The difficulty at this site is that most of it is the edge of a β-strand with its ends wrapped in charge. The target is the small ribosomal subunit protein uS17 from bacteria, a protein that binds ribosomal RNA. The strand offers backbone groups that want hydrogen-bonding partners and a few greasy side chains. Around them sit basic residues, which repel positive charge, and a short acidic loop. A binder must pair with the strand, cover the grease and match the charges, all at once.

The binder is an antibody Fv, with a heavy chain (HC) and a light chain (LC). Nothing here is measured: the structures are modelled, and each outcome comes from comparing how a structure prediction model scores the interfaces.

Target, uS17: MREGGPVLKKADKQKQRRRPKQGRVVKKSGDKSILIEVVRREKHPMYGKIIKKRKKFMVHDEENKAQIGDAVTFIESRPISKKKRWKLLSISRVRNS
Starting design: VH: QVQLVQSGAEVKKPGSSVKVSCKASGGSLSNNAVSWVRQAPGQGLEWMGWIVVAYGKTNYAQKFQGRVIITADESSNTAYMELNSLKSEDTAVYYCAKYEELITITGGRSTDEIREIWGQGTMVTVSS VL: DIVLTQTPLSLPVSLGDQASISCRSSQSLLDSNGNYWLHWYLQKPGQSPKLLIYKVSNRASGVPDRFSGSGSGTDFTLKISRVEAEDLGVYFCSQNLTPNSVTFGAGTKLELK

The predicted pose of the binder on its target:
Amino acid sequence: MREGGPVLKKADKQKQRRRPKQGRVVKKSGDKSILIEVVRREKHPMYGKIIKKRKKFMVHDEENKAQIGDAVTFIESRPISKKKRWKLLSISRVRNS
Amino acid sequence: QVQLVQSGAEVKKPGSSVKVSCKASGGSLSNNAVSWVRQAPGQGLEWMGWIVVAYGKTNYAQKFQGRVIITADESSNTAYMELNSLKSEDTAVYYCAKYEELITITGGRSTDEIREIWGQGTMVTVSS
Amino acid sequence: DIVLTQTPLSLPVSLGDQASISCRSSQSLLDSNGNYWLHWYLQKPGQSPKLLIYKVSNRASGVPDRFSGSGSGTDFTLKISRVEAEDLGVYFCSQNLTPNSVTFGAGTKLELK
């Protein structure tokens, strides 16, 4: 272990493992809460075909800026509530109406 | 640094079709609209239509309805514009442009920005 | 379709001059959220157009503060406080009030006297 004190070691570990995820907003789950779907493409270990795995995350949207269909990035954060451990970083939107 | 690189110049005969490609590098088209705009020599800009890449939804200018087909292939990160039944009046430089509204959230506050990046253009010459 | 009328079509200047370009739309460009969907582009000789100003008055990234936009309703103006050689080219206004229809003005050529 090359870290300094215990506090620095834990902070460095958490920071190094935190990376933004990308997905799409599929639902607004009440005030300041959005449900984001992340699709991961994987090669099936037995059959070789590409399969899609889907996972949903409850994400905090402080200013209620996200709309259903938006492409977003989000990151792990300190818990905002019992179910929200993720916060919104950016929205990439295409005007569609 | 997103860049849009278009296919090379083409010389076509009247009545034929052309399909121009627009490949993105340094970022994904999946989160964007791609517009196609043309400019005849010495003339202004004319919007042809656009595609919302993630949904495949297209909108065409009325002038080109029925002659233009705009498509995208997310796996190759490439958009396409096909113009059919070419006439000499279709001689122009054809541009693709990607458009997005980017909202960045820092410290719980948001900032909004429109980003728009153009390809280098593709000259299409329609002559007998 | 929304028609954009630019004036003048040609604007001869000396370096250091102030320049002013007008764009008038055939109908209001105000959306239900209070935004005006009027934009300005610069096309330098031999280059693709570049976004200069979006939503009337917002400078795109990297655009010098000598460029400013203003206007409301149907009347919009682009101003250059001190023209530099790199500002020469053709300026287009554009609108996309609705996503289904994008139109451009005819262009204003900013050129040396």

Residues are numbered sequentially along each chain. In the starting model, CDR-H3 runs along the target strand: HC Glu101, Ile103 and Ile105 pair backbone to backbone with target Arg93, Ile91 and Leu89. HC Asn31 hydrogen-bonds to target Arg24, and the light chain gathers around target Arg95. Each variant below is compared with the working design, which changes only when a variant beats it. Try to guess each result before reading on.

The first variant is HC T104N/S110N, both in CDR-H3. Thr104 lies lightly against target Leu89 and Ser90, while Ser110 hydrogen-bonds to target Glu63 through both backbone and side chain and rests on Lys65. Computed binding goes down sharply, and the working design stands. The model no longer places the binder reliably, so there are no new contacts to read. Asn is bulkier than Ser and may fit poorly beside Glu63, but the two substitutions cannot be separated.

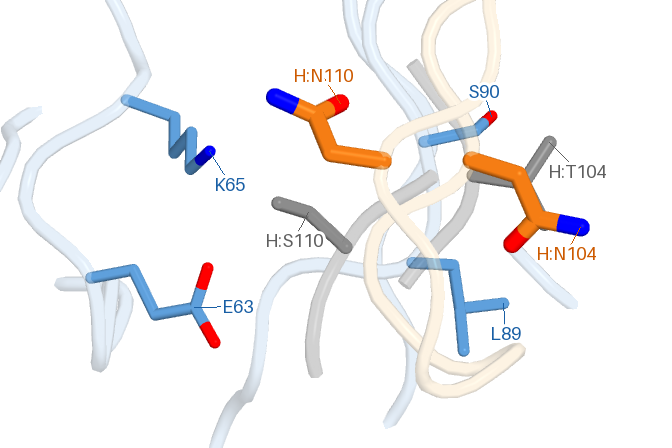
Close-up of HC T104N/S110N near target Glu63, Lys65, Leu89 and Ser90, with old side chains gray, new ones orange and target residues blue. Here and below, any dashes link polar atoms that lie close in one sampled model; the text follows the consensus of the predictions, so the two can differ.

Next comes HC Y99L/G108N. Tyr99 grazes target Val94 and Arg95; Gly108 sits close to the acidic pair Glu62 and Glu63. The variant is predicted to impair binding severely, so neither substitution is kept. Again the placement is lost. Leu lacks the aromatic ring that Tyr can lay against an arginine, which may contribute, though G108N could matter as much.

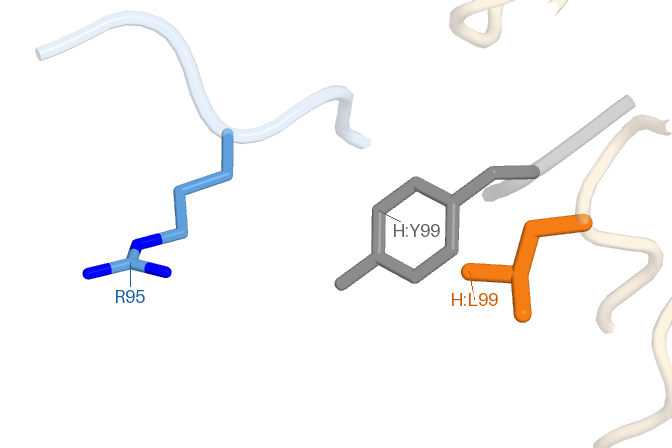
Close-up of HC Y99L, laid onto the earlier design's pose, with target Arg95.

The third variant pairs the chains: HC N32W/LC W37D. HC Asn32 makes slight contact with target Ser92 and Val94, and LC Trp37 stacks its bulk against target Arg95. Predicted binding is reduced, and the working design is unchanged. The binder shifts. HC Trp32 only brushes Val94, LC Asp37 has no lasting contact, and the light chain's two backbone hydrogen bonds to Arg95 vanish, although HC Tyr99 now covers Val94 and Arg95. Asp could in principle attract Arg95, but here it seems not to replace the lost aromatic surface.

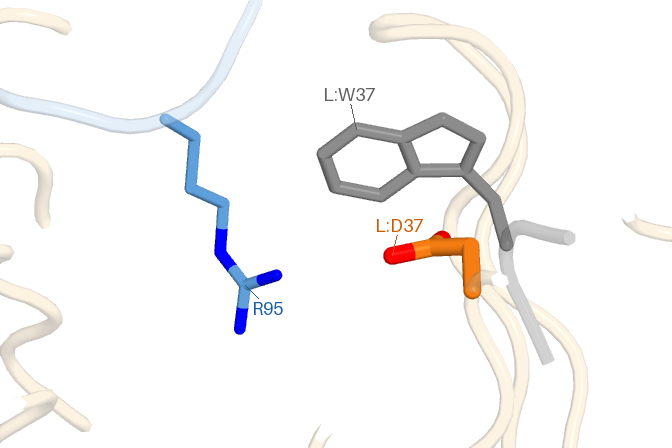
Close-up of LC W37D beside target Arg95.

Now HC N31K/I103V/R109Q. Asn31 hydrogen-bonds to target Arg24, touches Ala71 and offers its backbone to Ser92. Ile103 covers target Ile91 and pairs with it through the backbone; Arg109 lies near Glu63. The variant comes out far behind in the prediction and is dropped, with no dependable placement. A plausible contributor is charge: Lys31 would bring a positive group towards Arg24, while Gln109 removes one from beside Glu63.

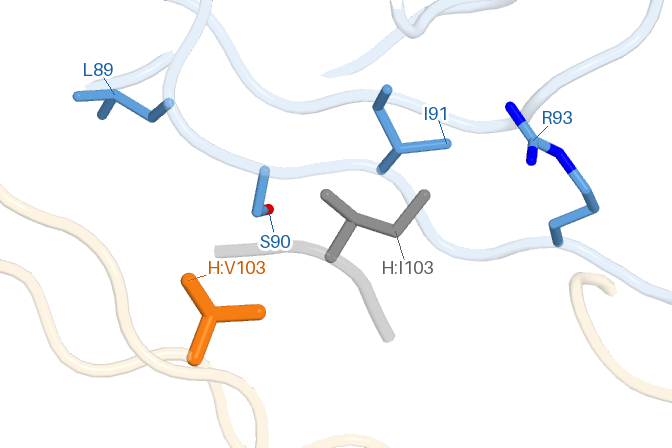
Close-up of HC I103V, laid onto the earlier design's pose, with target Leu89, Ser90, Ile91 and Arg93.

HC L102V/G107D is also in CDR-H3. Leu102 lightly meets target Ser90 and Ile91, and Gly107 has no steady contact with the target. The variant is predicted to improve binding, so Val102 and Asp107 enter the working design. The contacts do not say why: Val102 still only skims Ile91, Asp107 touches nothing steadily, and LC Pro99 even loses its contacts with target Arg95 and Asn96.

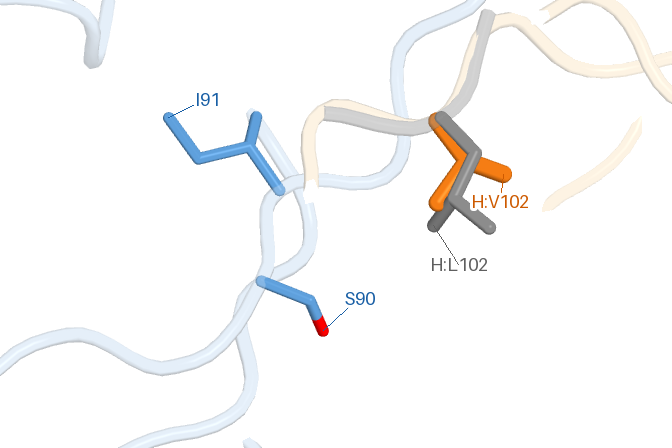
Close-up of HC L102V near target Ser90 and Ile91.

From this new working design comes HC A54Y/I105F. Ala54, in CDR-H2, just reaches target Arg24. Ile105 sits on target Leu88 and pairs with Leu89 through its backbone. Computed binding goes up, and both substitutions are carried forward. Tyr54 now lies against Arg24, and Phe105 spreads over Leu88, Leu89, Ser90 and Ile91 while keeping its backbone bond. Nearby, HC Ile103 reaches target Lys65, Ser110 hydrogen-bonds to it and Asp112 forms a salt bridge with it. Larger aromatic surfaces at both positions are a likely reason, though their shares are unknown.

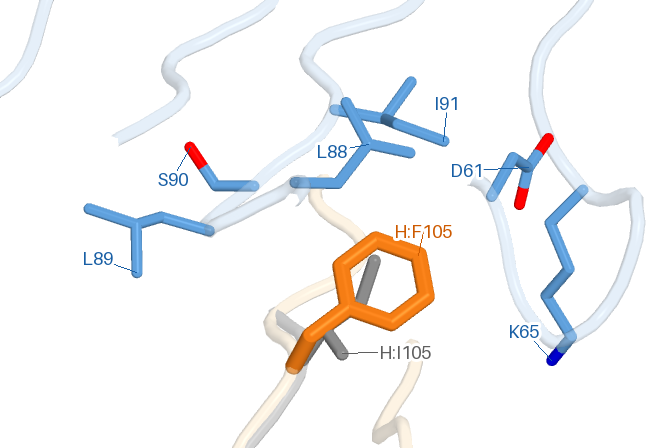
Close-up of HC I105F with target Asp61, Lys65, Leu88, Leu89, Ser90 and Ile91.

HC Y54P/K57E returns to CDR-H2. Tyr54 covers target Arg24, and Lys57 sits loosely by target Asn96. Predicted binding is essentially unchanged, so the working design stays as it was. Pro54 hardly reaches Arg24, but Glu57 hydrogen-bonds to both the side chain and backbone of target Ser97. Elsewhere HC Tyr55 moves onto Asn96 and gives up its bond to the backbone of Gly69, and HC Ala33 leaves Val94. Gains and losses may simply cancel.

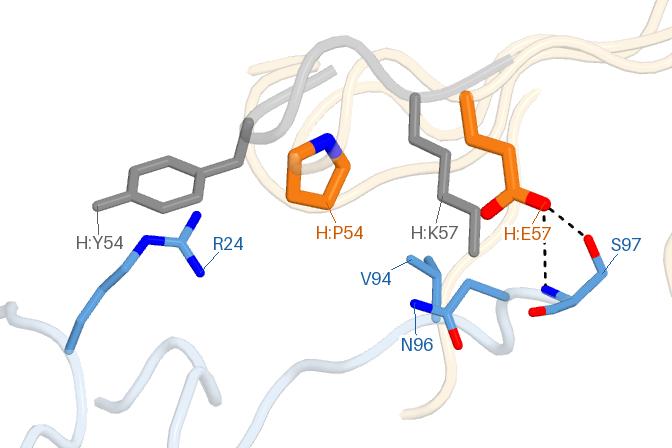
Close-up of HC Y54P/K57E with target Arg24, Val94, Asn96 and Ser97.

Consider HC V52L/E100Y/E101K. Val52 nestles against target Val94, Glu100 hydrogen-bonds to Ser92, and Glu101 covers Arg93 while pairing with its backbone. The variant is predicted to impair binding badly and is set aside; the model finds no trustworthy arrangement. Turning Glu101 into Lys puts positive charge where the target already has Arg93, a likely source of trouble, but three substitutions came together.

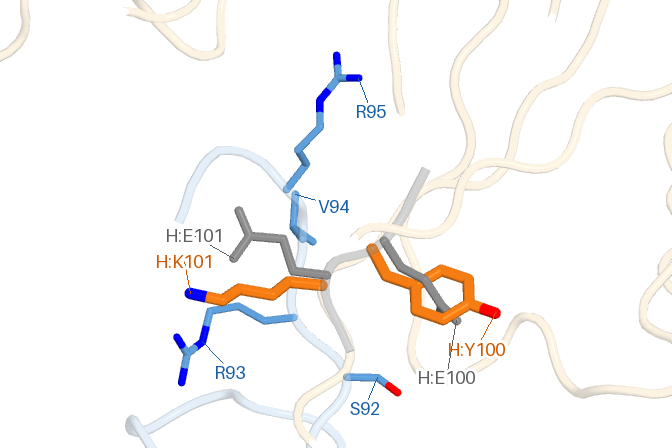
Close-up of HC E100Y/E101K with target Ser92, Arg93, Val94 and Arg95.

HC Y99V/E100G trims the same stretch. Tyr99 lightly touches target Val94 and Arg95, and Glu100 holds its hydrogen bond to Ser92. The variant comes out behind in the prediction, and the working design is kept. Val99 has no steady contact, Gly100 only nears Arg93, and HC Tyr55 loses its bond to Gly69. Gly has no side chain with which to replace the bond to Ser92, which probably counts against this variant.

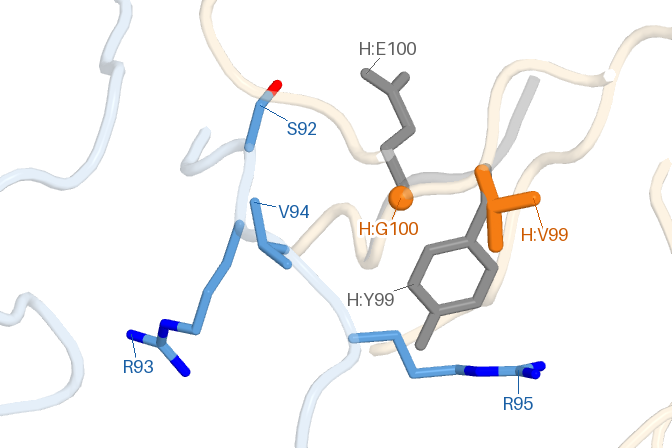
Close-up of HC Y99V/E100G with target Ser92, Arg93, Val94 and Arg95.

HC S30R/I103V follows. Ser30 gives target Arg24 a backbone hydrogen bond; Ile103 covers Lys65 and Ile91 and pairs with Ile91's backbone. There is no real change in predicted binding, and neither substitution is adopted. Arg30 places like charge near Arg24 and the backbone bond goes. Val103 leaves Lys65 but keeps both its contact and its backbone pairing with Ile91. That preserved pairing may be why the smaller side chain is tolerated here.

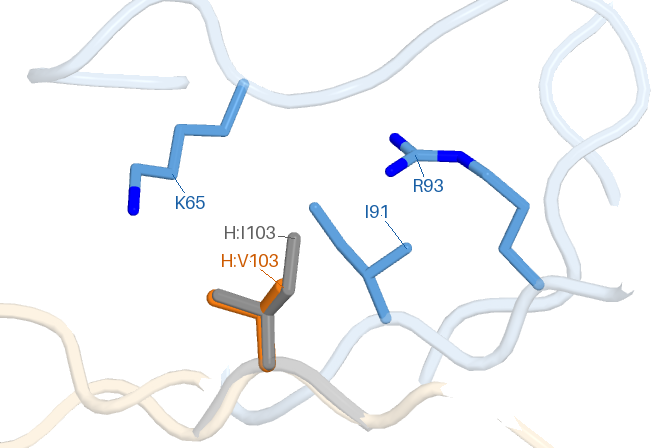
Close-up of HC I103V with target Lys65, Ile91 and Arg93.

HC Y54Q/S110R/D112E is a more polar set. Tyr54 lies on target Arg24, Ser110 hydrogen-bonds to Glu63 and Lys65, and Asp112 forms a salt bridge with Lys65. Computed binding goes down, so the substitutions are not kept. Gln54 gains a hydrogen bond to Arg24, and Arg110 a salt bridge with Glu63, but Arg110 also crowds Lys65 with like charge and Glu112 has no steady contact. The new attractions seem not to repay that repulsion and the lost contacts.

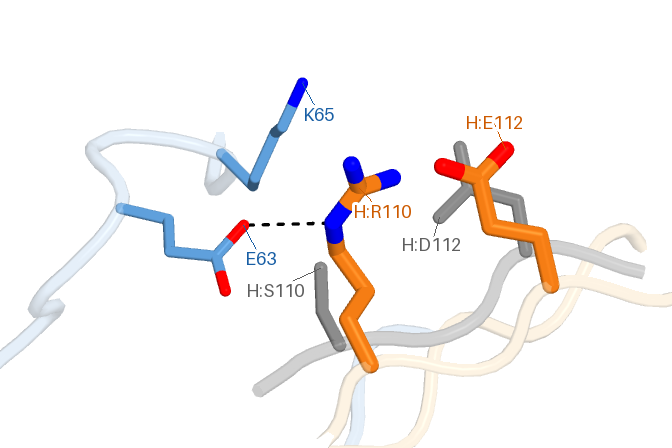
Close-up of HC S110R/D112E with target Glu63 and Lys65.

In HC A33L/F105G, one residue grows and one shrinks. Ala33 fits against target Val94; Phe105 covers Leu88, Leu89, Ser90 and Ile91 and pairs with Leu89's backbone. Predicted binding is greatly reduced, the working design remains, and the placement cannot be trusted. Gly105 offers no side chain to cover the greasy patch, a probable part of the loss, though Leu33 may also be too large.

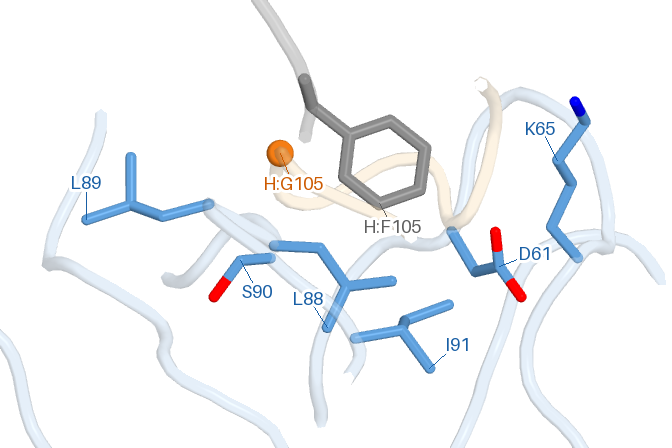
Close-up of HC F105G, laid onto the earlier design's pose, with target Asp61, Lys65, Leu88, Leu89, Ser90 and Ile91.

HC V102P/T104V alters the residues either side of Ile103. Val102 skims target Ile91, and Thr104 lightly touches Leu89 and Ser90. The variant is predicted to impair binding heavily and goes no further, its position against the target unresolved. Pro is rigid and has no backbone N–H to donate, so it may upset the strand-like loop; the part played by T104V is unknown.

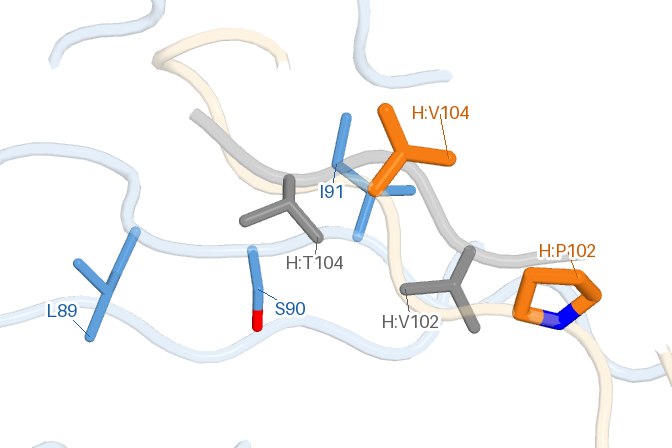
Close-up of HC V102P/T104V with target Leu89, Ser90 and Ile91.

HC F105E/R109K tests charge. Phe105 covers the greasy patch as before, and Arg109 lies near target Glu63. Far behind in the prediction, the variant leaves the working design untouched, and no reliable contacts can be listed. Arg109 to Lys keeps the positive charge, whereas Glu105 puts a negative one over Leu88 and Leu89 and near the acidic loop, so F105E is the likelier problem, though not proven to be.

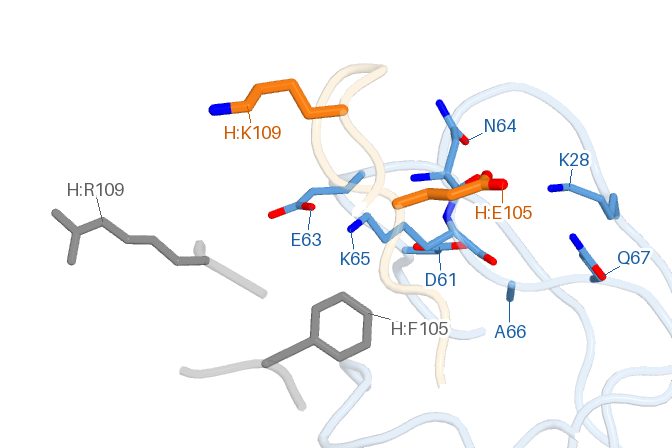
Close-up of HC F105E/R109K, laid onto the earlier design's pose, with target Lys28, Asp61, Glu63, Asn64, Lys65, Ala66 and Gln67.

HC W50L/Y54F/F105Y changes three aromatics. Trp50 just meets target Arg95, Tyr54 covers Arg24, and Phe105 covers the patch from Leu88 to Ile91. Predicted binding is about the same, so none of the three is carried forward. Leu50 has no steady contact and Phe54 stays on Arg24. Tyr105 keeps Leu88 and Leu89, and adds hydrogen bonds to Asp61 and to the backbone of Glu63. Meanwhile HC Ser110 and Asp112 let go of Lys65, which may offset that gain.

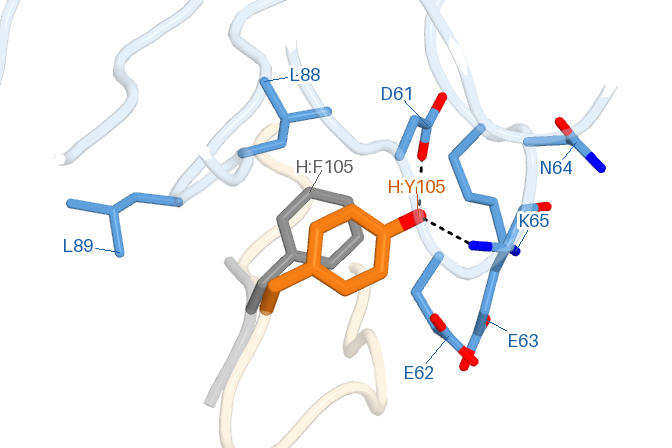
Close-up of HC F105Y with target Asp61, Glu62, Glu63, Asn64, Lys65, Leu88 and Leu89.

HC N31M/Y54F works at the Arg24 end. Asn31 hydrogen-bonds to target Arg24 and touches Ala71; Tyr54 lies on Arg24. Computed binding drops steeply, and the working design is retained. This time the contacts are legible: Met31 reaches Gln22 and Ala71 but cannot hydrogen-bond to Arg24 with its side chain, while Phe54 still covers Arg24. HC Glu74 even gains a salt bridge with target Arg41. Since Y54F was also present in the preceding, neutral variant, the loss of Asn31 is the likelier cause.

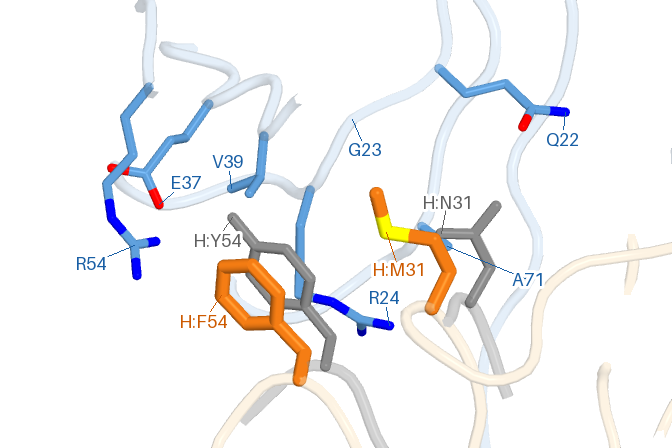
Close-up of HC N31M/Y54F, the old binder laid onto the new pose, with target Gln22, Gly23, Arg24, Glu37, Val39, Arg54 and Ala71.

HC Y99D/I103L looks reasonable on paper. Tyr99 lightly touches target Val94 and Arg95; Ile103 covers Lys65 and Ile91 and pairs with Ile91's backbone. The variant is predicted to impair binding strongly, and neither substitution is kept. Asp99 does form a salt bridge with Arg95, and Leu103 keeps every listed contact of Ile103. Yet the binder shifts, and HC Tyr55, Ser110 and Asp112 lose their bonds to Gly69 and Lys65. The new salt bridge may come at the expense of the wider fit.

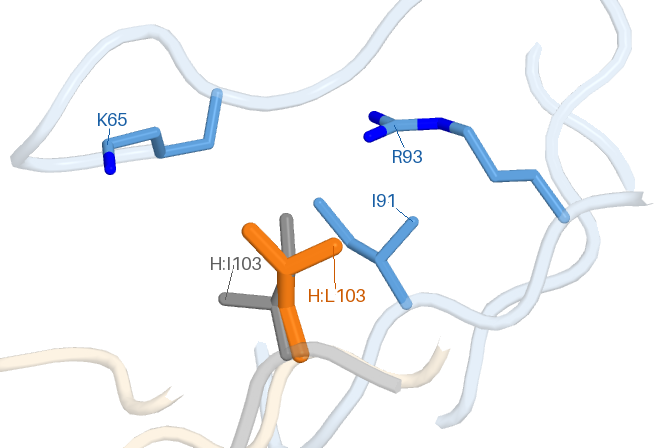
Close-up of HC I103L with target Lys65, Ile91 and Arg93.

HC S30I/F105Y/D112E combines a new substitution with two seen before. Ser30 gives target Arg24 a backbone hydrogen bond, Phe105 covers the greasy patch, and Asp112 is bridged to Lys65. The variant comes out ahead in the prediction, so Ile30, Tyr105 and Glu112 join the working design. Ile30 only brushes Arg24 and Glu112 holds nothing steadily; the bonds from HC Tyr55 to Gly69 and Ser110 to Lys65 also go. Tyr105 again hydrogen-bonds to Asp61 and to the backbone of Glu63 while covering Leu88 and Leu89. That mix of ring and polar group is a plausible benefit, but F105Y was neutral in other company, so it cannot take the credit alone.

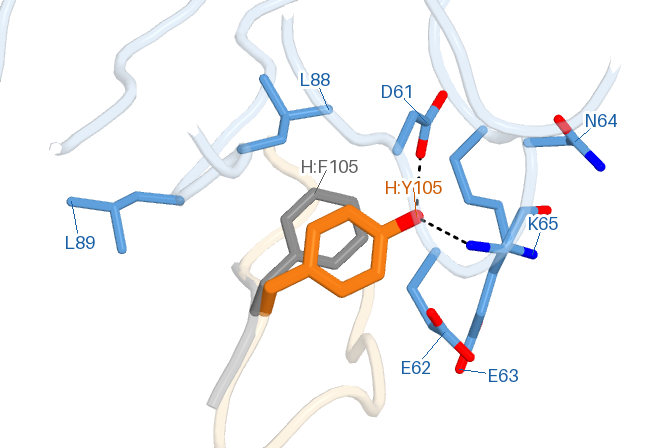
Close-up of HC F105Y with target Asp61, Glu62, Glu63, Asn64, Lys65, Leu88 and Leu89.

This last working design is the best overall, and its predicted binding is far better than that of the starting design. It carries HC S30I, A54Y, L102V, I105Y, G107D and D112E, with the light chain unchanged.

Best design: VH: QVQLVQSGAEVKKPGSSVKVSCKASGGSLINNAVSWVRQAPGQGLEWMGWIVVYYGKTNYAQKFQGRVIITADESSNTAYMELNSLKSEDTAVYYCAKYEEVITYTDGRSTEEIREIWGQGTMVTVSS VL: DIVLTQTPLSLPVSLGDQASISCRSSQSLLDSNGNYWLHWYLQKPGQSPKLLIYKVSNRASGVPDRFSGSGSGTDFTLKISRVEAEDLGVYFCSQNLTPNSVTFGAGTKLELK

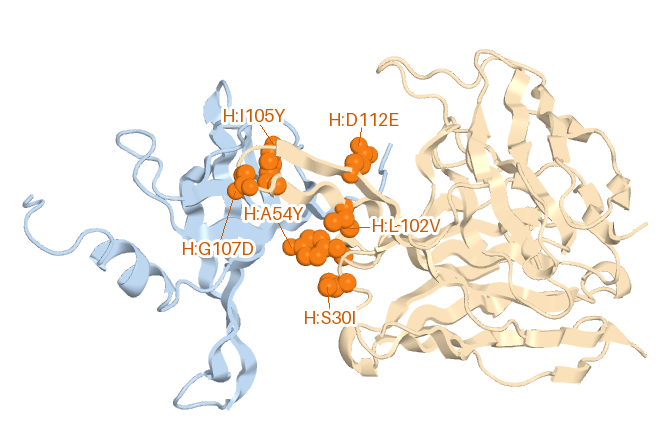
The whole complex, target pale blue and binder pale orange, with side chains that differ from the starting design as orange spheres.

What does this target want from a binder? The predictions favor a CDR-H3 that pairs with the strand and places a large aromatic at HC 105. Phe and Tyr both appear in improved variants there, and Tyr can also bond to the acidic loop; Gly and Glu appear only in large losses. At HC 103 they favor a hydrophobic side chain that keeps the pairing with Ile91: Val is tolerated in one pair, while Leu's own effect is unclear.

Opposite the basic residues, they favor keeping HC Glu100 and Glu101 and avoiding added positive charge, although Arg at HC 30 costs little in its one trial. HC Asn31 looks valuable for its bond to Arg24, since Lys and Met both accompany large losses. HC 54 is more forgiving: an aromatic suits Arg24, but Pro is neutral alongside K57E. HC Tyr99 and LC Trp37 are best left aromatic, as every replacement tried there sits in a losing variant.

HC Ser110, beside Glu63, is also best kept, and so is HC Thr104, with the caveat that their replacements were never tested alone. The salt bridge from HC 112 to Lys65 seems dispensable, because the best design lacks it. Above all, a new charged contact is no guarantee of a gain: the predictions favor those that leave the strand pairing and the surrounding fit intact.